The target is an FAD-binding FR-type domain-containing protein from an Actinomycetales bacterium, possibly just one domain of it.

Target sequence: MTVAASLAITARAAGFIARTKVMFARPVVEIGGIVHEFNWLTTHRFVMRPGPQRITVYFKRKESTGAHATTTIDVLPGETVHLVATLEGKGRFSLKMRRDRMDPRTADRAV

Starting minibinder: MIKLTKKQLKELAEMIKEYYSDDGSSYGYSKEETLQVLRNFVAEIGEPDIDPEELFNKIMKAAA

Predicted structure:
């Protein structure tokens, strides 16, 4: 049995205008064809198959979607990759791999 | 107490006008749903003490 991989994703809106645009919307992530709705500003962890996976992030309102952004991430068995999806004021998501405070280099510097 | 700028209130009013339905139409948000959205929104901007209903009423007066 292969050890599962995980994606930890946080969706946020940068600035007041972008936050207002999505006040009636929910973030959505599609991982390998499986669609997951989640919530803004909290980190959500989704189990996925290890290896390269296609990730698409967008927002969904009652009758529309928007700001589709796609990337491929390669996640090792047992690994969690952290992704931050930021909606910019122009209505486009930027997707960035985020290092948490437990990054080996950062952890060596902290305690 | 409302601490948003005039520009911020205008942006909120435009968004609320698009999605709020006071007649219960099937595609819009009810007042209760809109108040919950506003409660979440004020928390997200770091103003959890703003009363969502006072904000809603201010927005609706400005939109009238």
């Amino acid at each position: 049995m292969t050890v599962a991989a995980s994606l930890a994703i946080t969706a946020r809106a940068a600035g007041f205008i972008a936050r207002t645009k999505v006040m009636f919307a929910r973030p959505v992530v599609e991982i390998g064809g499986i669609v997951h709705e989640f919530n803004w500003l909290t980190t959500h962890r989704f189990v996925m198959r290890p290896g390269p996976q296609r990730i698409t992030v967008y927002f969904k309102r009652k009758e529309s979607t928007g700001a589709h952004a796609t990337t491929t991430i390669d996640v090792l068995p047992g690994e969690t990759v952290h992704l931050v999806a930021t909606l910019e004021g122009k209505g486009r998501f930027s997707l960035k791999m985020r290092r948490d405070r437990m990054d080996p280099r950062t952890a060596d510097r902290a305690v | 107490m409302i601490k948003l700028t005039k520009k911020q209130l205008k942006e909120l009013a435009e968004m609320i006008k698009e999605y709020y339905s006071d007649d219960g139409s099937s595609y819009g948000y009810s007042k209760e749903e809109t108040l919950q959205v506003l409660r979440n929104f004020v928390a997200e901007i770091g103003e959890p003490d703003i009363d969502p209903e006072e904000l809603f009423n201010k927005i609706m007066k400005a939109a009238a």

Nothing here is measured in a lab: the structures are predicted, and each effect is judged by a computed score.

## Step 1: Positions 11 and 29

The binder's Glu11, in helix 1, grazes the target's Phe16 and Thr20, while its loop residue Tyr29 lies against the target's Phe24 and Lys62 and hydrogen-bonds to the Phe24 backbone. What does E11Q/Y29I do?

Predicted affinity is lower, and the starting design remains the baseline. The variant has no reliable placement on the target. Isoleucine lacks tyrosine's ring and hydroxyl, a plausible cost, though the glutamine may also contribute.

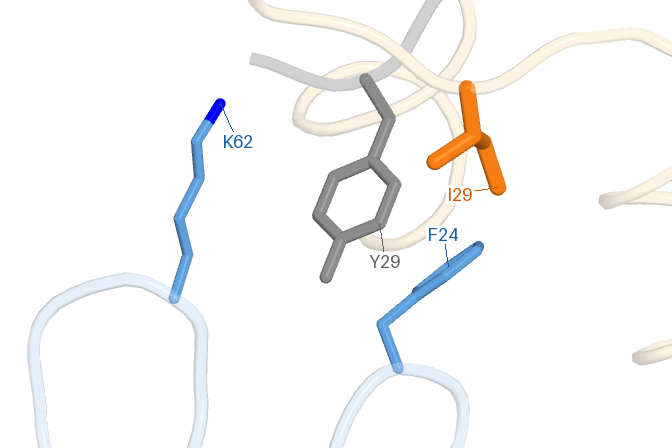
Y29I beside the target's Phe24 and Lys62, with the old side chain gray, the new one orange and target residues blue. Throughout, dashed lines are the polar contacts of just the one model drawn; the text counts only contacts that most of the models share.

## Step 2: Positions 41 and 45

In the binder's helix 2, Phe41 rests on the target's Phe16, Arg19 and Met23, and Ile45 also meets Phe16. How does F41Y/I45V fare?

The modelled interface deteriorates, so the baseline stays. With the binding arrangement now uncertain, we can only infer a cause: tyrosine may push a hydroxyl into a greasy contact, or the shorter valine may leave a gap.

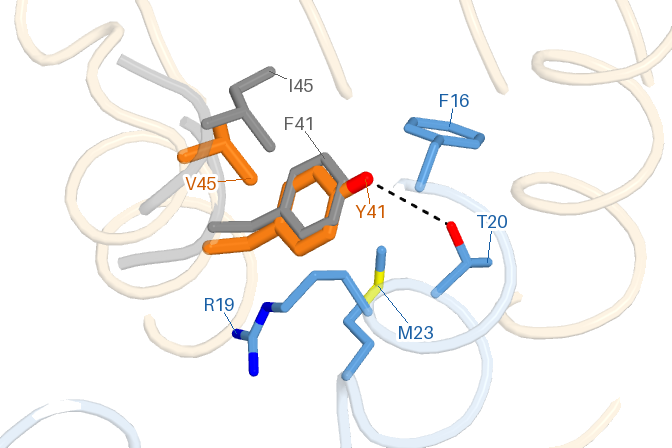
F41Y/I45V with the target's Phe16, Arg19, Thr20 and Met23.

## Step 3: A charge at position 38

The binder's Leu38, in helix 2, only brushes the target's Met23. What should we expect from L38E?

Predicted affinity is much lower, and the edit is dropped. No convincing complex emerges. So light a contact hardly explains this; leucine may also support the binder's own core, where a charge would be costly.

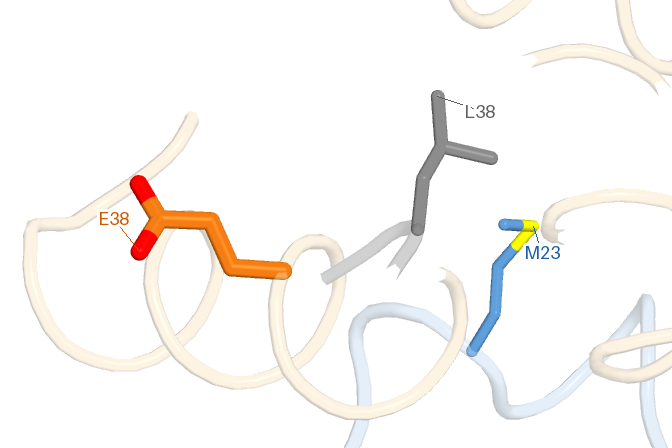
L38E, overlaid on the baseline's pose, near the target's Met23.

## Step 4: Side-chain size at position 37

Next door, the binder's Val37 sits against the target's Met23 and Phe24. What happens with V37A?

The modelled interface improves, and this design becomes the baseline. Ala37 keeps both contacts, although the binder's Phe41 loses touch with Met23. Alanine suits a helix better than the branched valine does, and its small size may let helix 2 settle more comfortably against the target.

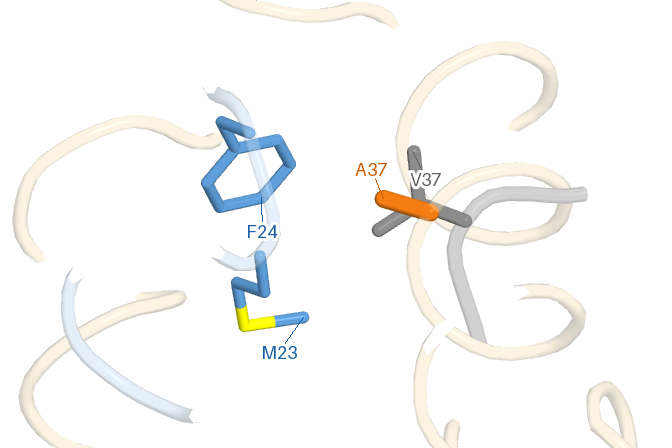
V37A facing the target's Met23 and Phe24.

## Step 5: Two rings and an acid

The binder's Tyr29 now hydrogen-bonds to the backbones of the target's Phe24 and Lys62, and its Phe41 covers the target's Phe16, Arg19 and Thr20. Its Glu44, in helix 2, touches the target's Trp40 and Leu41 and makes a backbone hydrogen bond to Arg19. Where does Y29F/F41H/E44D take us?

The variant is far inferior by the score and is set aside. It finds no dependable pose. Position 29 loses its hydroxyl, 41 becomes more polar and 44 loses reach, and any of these could be responsible.

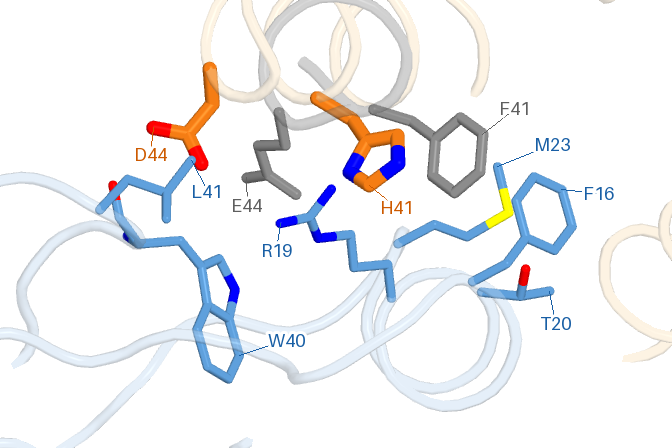
F41H/E44D, overlaid on the baseline's pose, with the target's Phe16, Arg19, Thr20, Met23, Trp40 and Leu41.

## Step 6: Arginine and glycine in helix 2

The binder's Leu38 leans on the target's Met23, and its Glu44 still meets the target's Arg19, Trp40 and Leu41. What comes of L38R/E44G?

The modelled interface deteriorates sharply, leaving the baseline in place. The binder's position becomes uncertain. Position 38 may dislike either charge, but glycine also removes a packing side chain and tends to loosen helices, so the blame cannot be divided.

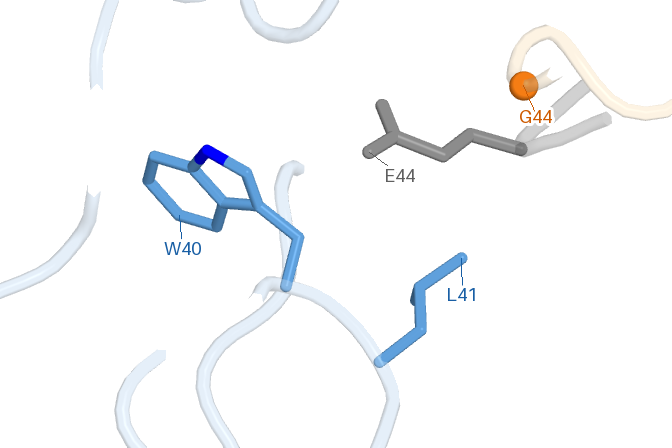
E44G, overlaid on the baseline's pose, beside the target's Trp40 and Leu41.

## Step 7: Polar residues at 15 and 29

From helix 1, the binder's Met15 spans the target's Thr20, Lys21, Met23 and Phe24, while its Tyr29 holds Phe24 and Lys62. How does M15Q/Y29S compare?

Predicted affinity is far lower, and neither edit is kept. No trustworthy arrangement appears. Serine has a hydroxyl but nothing like tyrosine's reach or surface, and glutamine may cover the patch less well than methionine. Tyr29 is suspect, though each replacement has come with other edits.

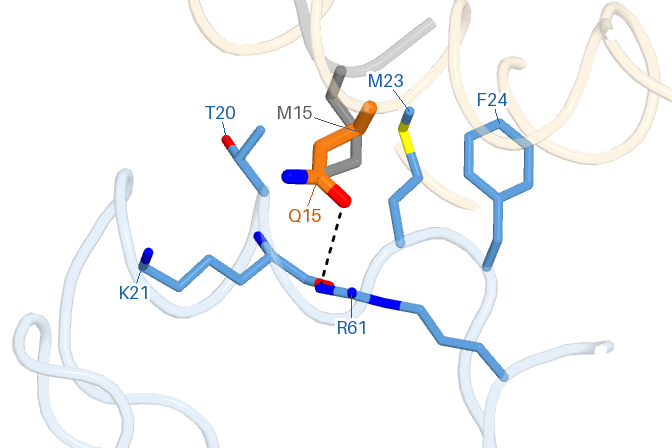
M15Q among the target's Thr20, Lys21, Met23, Phe24 and Arg61.

## Step 8: Amide or acid at position 8

Early in helix 1, the binder's Gln8 touches the target's Phe16. Does Q8E make a difference?

Predicted affinity is essentially unchanged, so the baseline keeps glutamine. Glu8 still touches Phe16, while the binder's Leu12 loses its contact with that ring. The two side chains are similar in shape, and their tips probably reach water, where charge matters little.

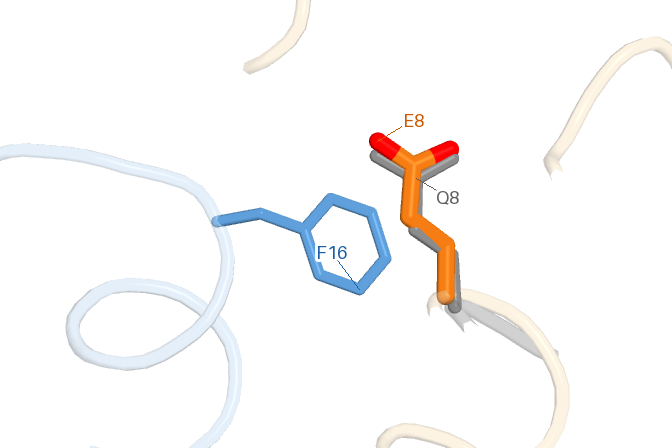
Q8E next to the target's Phe16.

## Step 9: Proline at position 38

We return to the binder's Leu38, resting on the target's Met23. What does L38P do?

By the score it is greatly inferior, and leucine stays. The complex has no well-defined pose. Proline cannot donate the backbone hydrogen bond a helix needs, so it probably distorts the segment that carries the binder's Ala37 and Phe41.

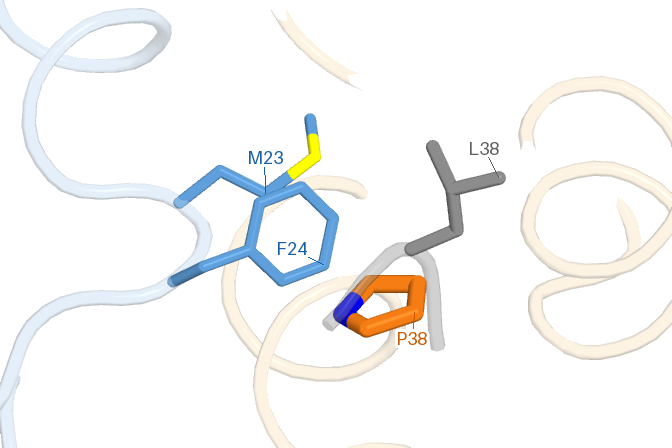
L38P near the target's Met23 and Phe24.

## Step 10: Charges at 27 and 45

The binder's loop residue Tyr27 lies against the target's Glu63, and its Ile45 now contacts the target's Arg19. How is Y27D/I45K received?

The modelled interface deteriorates, and the baseline holds. Asp27 puts a negative charge near Glu63, and Lys45 keeps no stable target contact, although the binder's Phe41 gains a backbone hydrogen bond to Arg19. Repulsion is plausible at both sites, since lysine replaces a residue that touched an arginine.

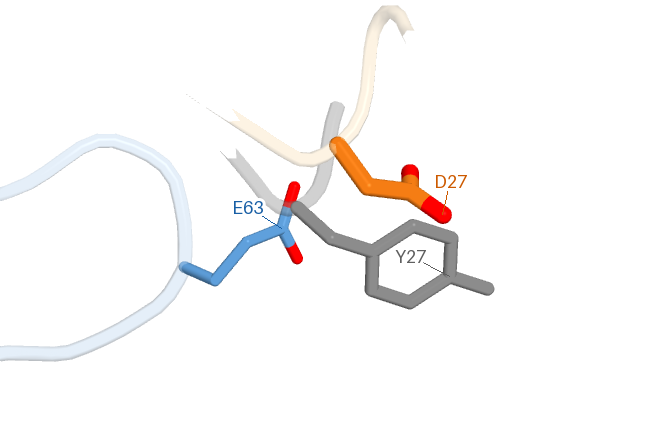
Y27D beside the target's Glu63.

## Step 11: One carbon at position 16

In the baseline, the binder's Ile16, in helix 1, contacts the target's Met23. What follows from I16V?

The two designs are about level by the score, and isoleucine is retained. Val16 still reaches Met23, though the binder's Tyr29 loses its hydrogen bond to the target's Phe24 backbone. A slightly smaller hydrophobic residue seems adequate here, and that one bond appears dispensable.

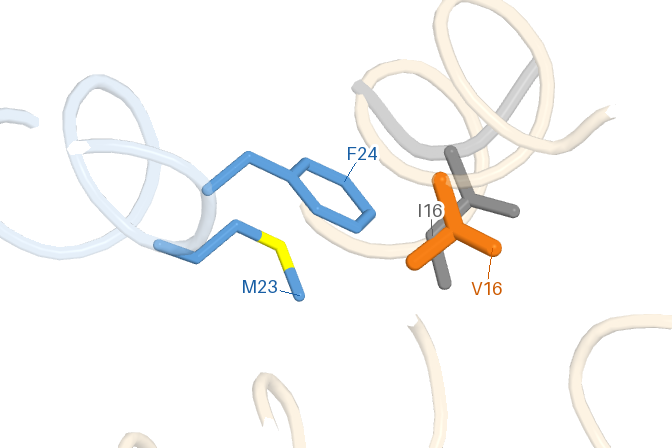
I16V with the target's Met23 and Phe24.

## Step 12: Methionine at position 33

The binder's Glu33, in helix 2, forms a salt bridge with the target's Lys62. What is the effect of E33M?

Predicted affinity is lower, so glutamate stays. Met33 only skims Lys62, and renewed contact between the binder's Phe41 and the target's Met23 does not compensate. Because this edit stands alone, it is good evidence that the modelled interface benefits from the charge pair.

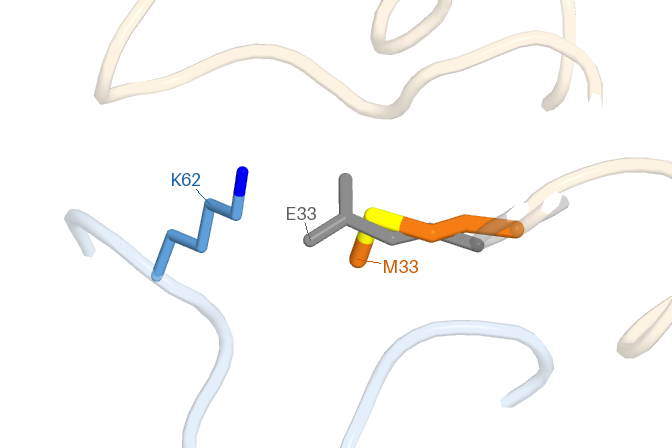
E33M opposite the target's Lys62.

## Step 13: Positions 11, 19 and 38

The binder's Glu11 lightly touches the target's Phe16, Ile17 and Thr20. Its Tyr19, in helix 1, lies on the target's Phe24 and Arg61 and hydrogen-bonds to the latter, and its Leu38 meets Met23. What do we get from E11L/Y19M/L38I?

Predicted affinity is higher, and all three edits enter the baseline. Leu11 settles onto Phe16, and Met19 keeps both neighbours without the hydrogen bond. Ile38 only grazes Met23, which the binder's Phe41 now reaches again. Leucine against an aromatic ring is an appealing explanation, but no edit is isolated. Unlike the earlier replacements at 38, isoleucine preserves leucine's size and greasiness.

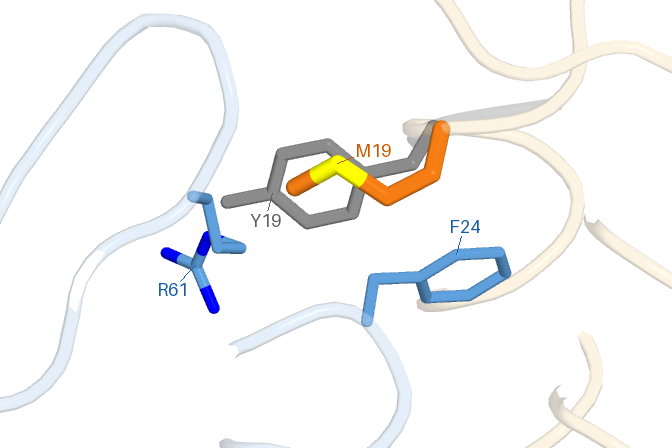
Y19M against the target's Phe24 and Arg61.

## Step 14: Positions 15 and 44

The binder's Met15 still covers the target's Thr20, Lys21, Met23 and Phe24. Its Glu44 touches the target's Leu41 and Arg19, now forming a salt bridge with the arginine. How does M15H/E44Q turn out?

The modelled interface is about as good as before, and the baseline is unchanged. His15 gives up Lys21 but hydrogen-bonds to the Thr20 backbone. Gln44 trades the salt bridge for hydrogen bonds to the target's Ala13 backbone and, through a backbone group, to Arg19.

Elsewhere, the binder's Leu4 reaches the target's Phe16, but its Ile16 leaves Phe24, its Met19 leaves Arg61, and its Tyr29 loses the bond to Phe24. Gains and losses may simply cancel.

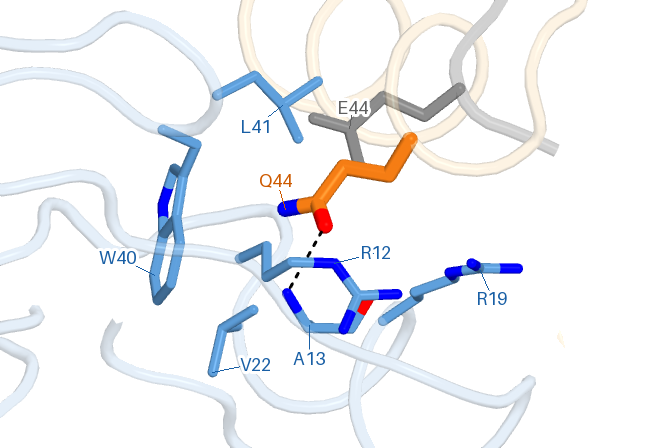
E44Q among the target's Arg12, Ala13, Arg19, Val22, Trp40 and Leu41.

## Step 15: Neighbours in helix 2

The binder's Glu44 has its salt bridge with the target's Arg19, while its Ile45 makes only faint contact with the target's Phe16 and Arg19. What about E44Q/I45M?

This pair is superior by the score and joins the baseline. Gln44 again hydrogen-bonds with the target's Ala13 and Arg19, packing against both and against Leu41, while Met45 lies along Arg19. The binder's Leu12 gains the target's Thr20, and its Ile16 loses Met23. Methionine is long and uncharged, which may suit arginine's hydrocarbon stem, but neither edit is tested alone.

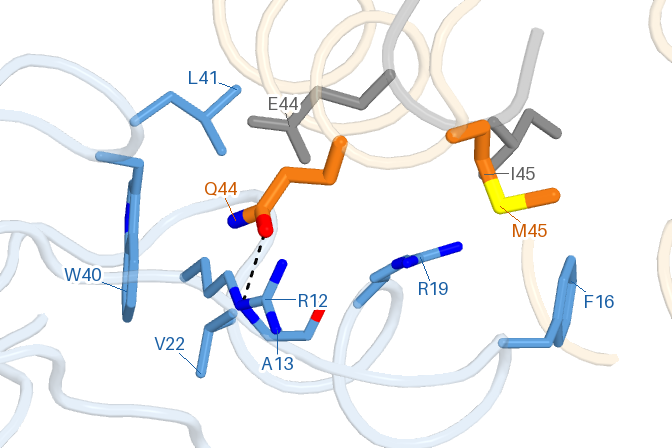
E44Q/I45M with the target's Arg12, Ala13, Phe16, Arg19, Val22, Trp40 and Leu41.

## Step 16: Positions 2 and 19

The binder's Ile2, near its N-terminus, has no lasting contact with the target, and its Met19 rests on the target's Phe24 and Arg61. Where does I2M/M19H leave us?

The modelled interface improves, and both edits are carried forward. Met2 makes no lasting contact either, and His19 touches the same two residues. A flat ring might stack well against phenylalanine and arginine, but the contacts do not explain the gain or assign it to either edit.

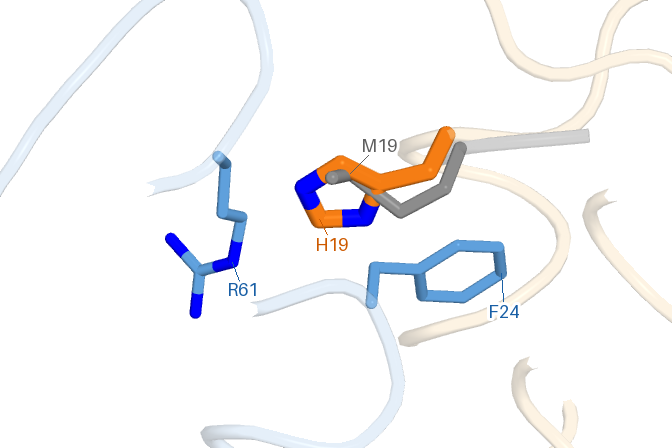
M19H beside the target's Phe24 and Arg61.

## What the predictions favor

The best design carries I2M/E11L/Y19H/V37A/L38I/E44Q/I45M. It is far superior to the start by the score, and its interface is predicted with confidence.

Final sequence: MMKLTKKQLKLLAEMIKEHYSDDGSSYGYSKEETLQAIRNFVAQMGEPDIDPEELFNKIMKAAA

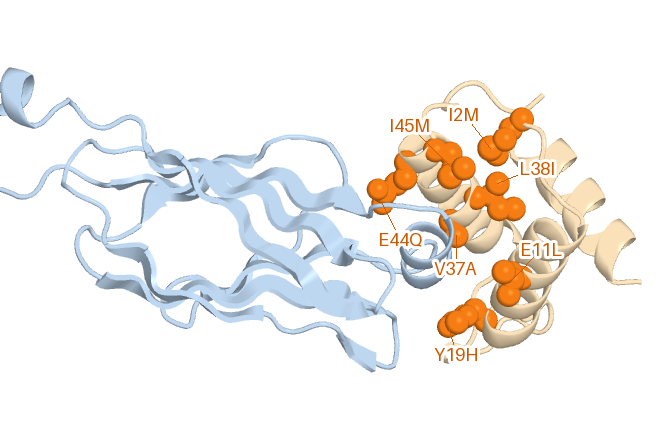
The final complex, with the target pale blue, the binder pale orange and side chains that differ from the start as orange spheres.

The predictions favor a largely hydrophobic face over the target's Phe16, Thr20, Met23 and Phe24. The binder supplies it with Leu11, Leu12, Met15 and Ile16 from helix 1, and with a small Ala37 and an aromatic Phe41 from helix 2. Binder position 19 accepts tyrosine, methionine or histidine against the target's Phe24 and Arg61.

At one edge, the target's Lys62 is best served by an acid at binder position 33, with Tyr29 and the Gly28 backbone alongside. At the other, the binder's Gln44 and Met45 together offer long, neutral side chains to the region around the target's Ala13, Arg19 and Leu41.

The clearest things to avoid are glutamate or proline at binder position 38, where leucine or isoleucine fits, and giving up the salt bridge at 33. Combined edits argue more tentatively against replacing Tyr29 or Phe41, shortening 44 or 45, and placing like charges beside the target's Glu63 or Arg19.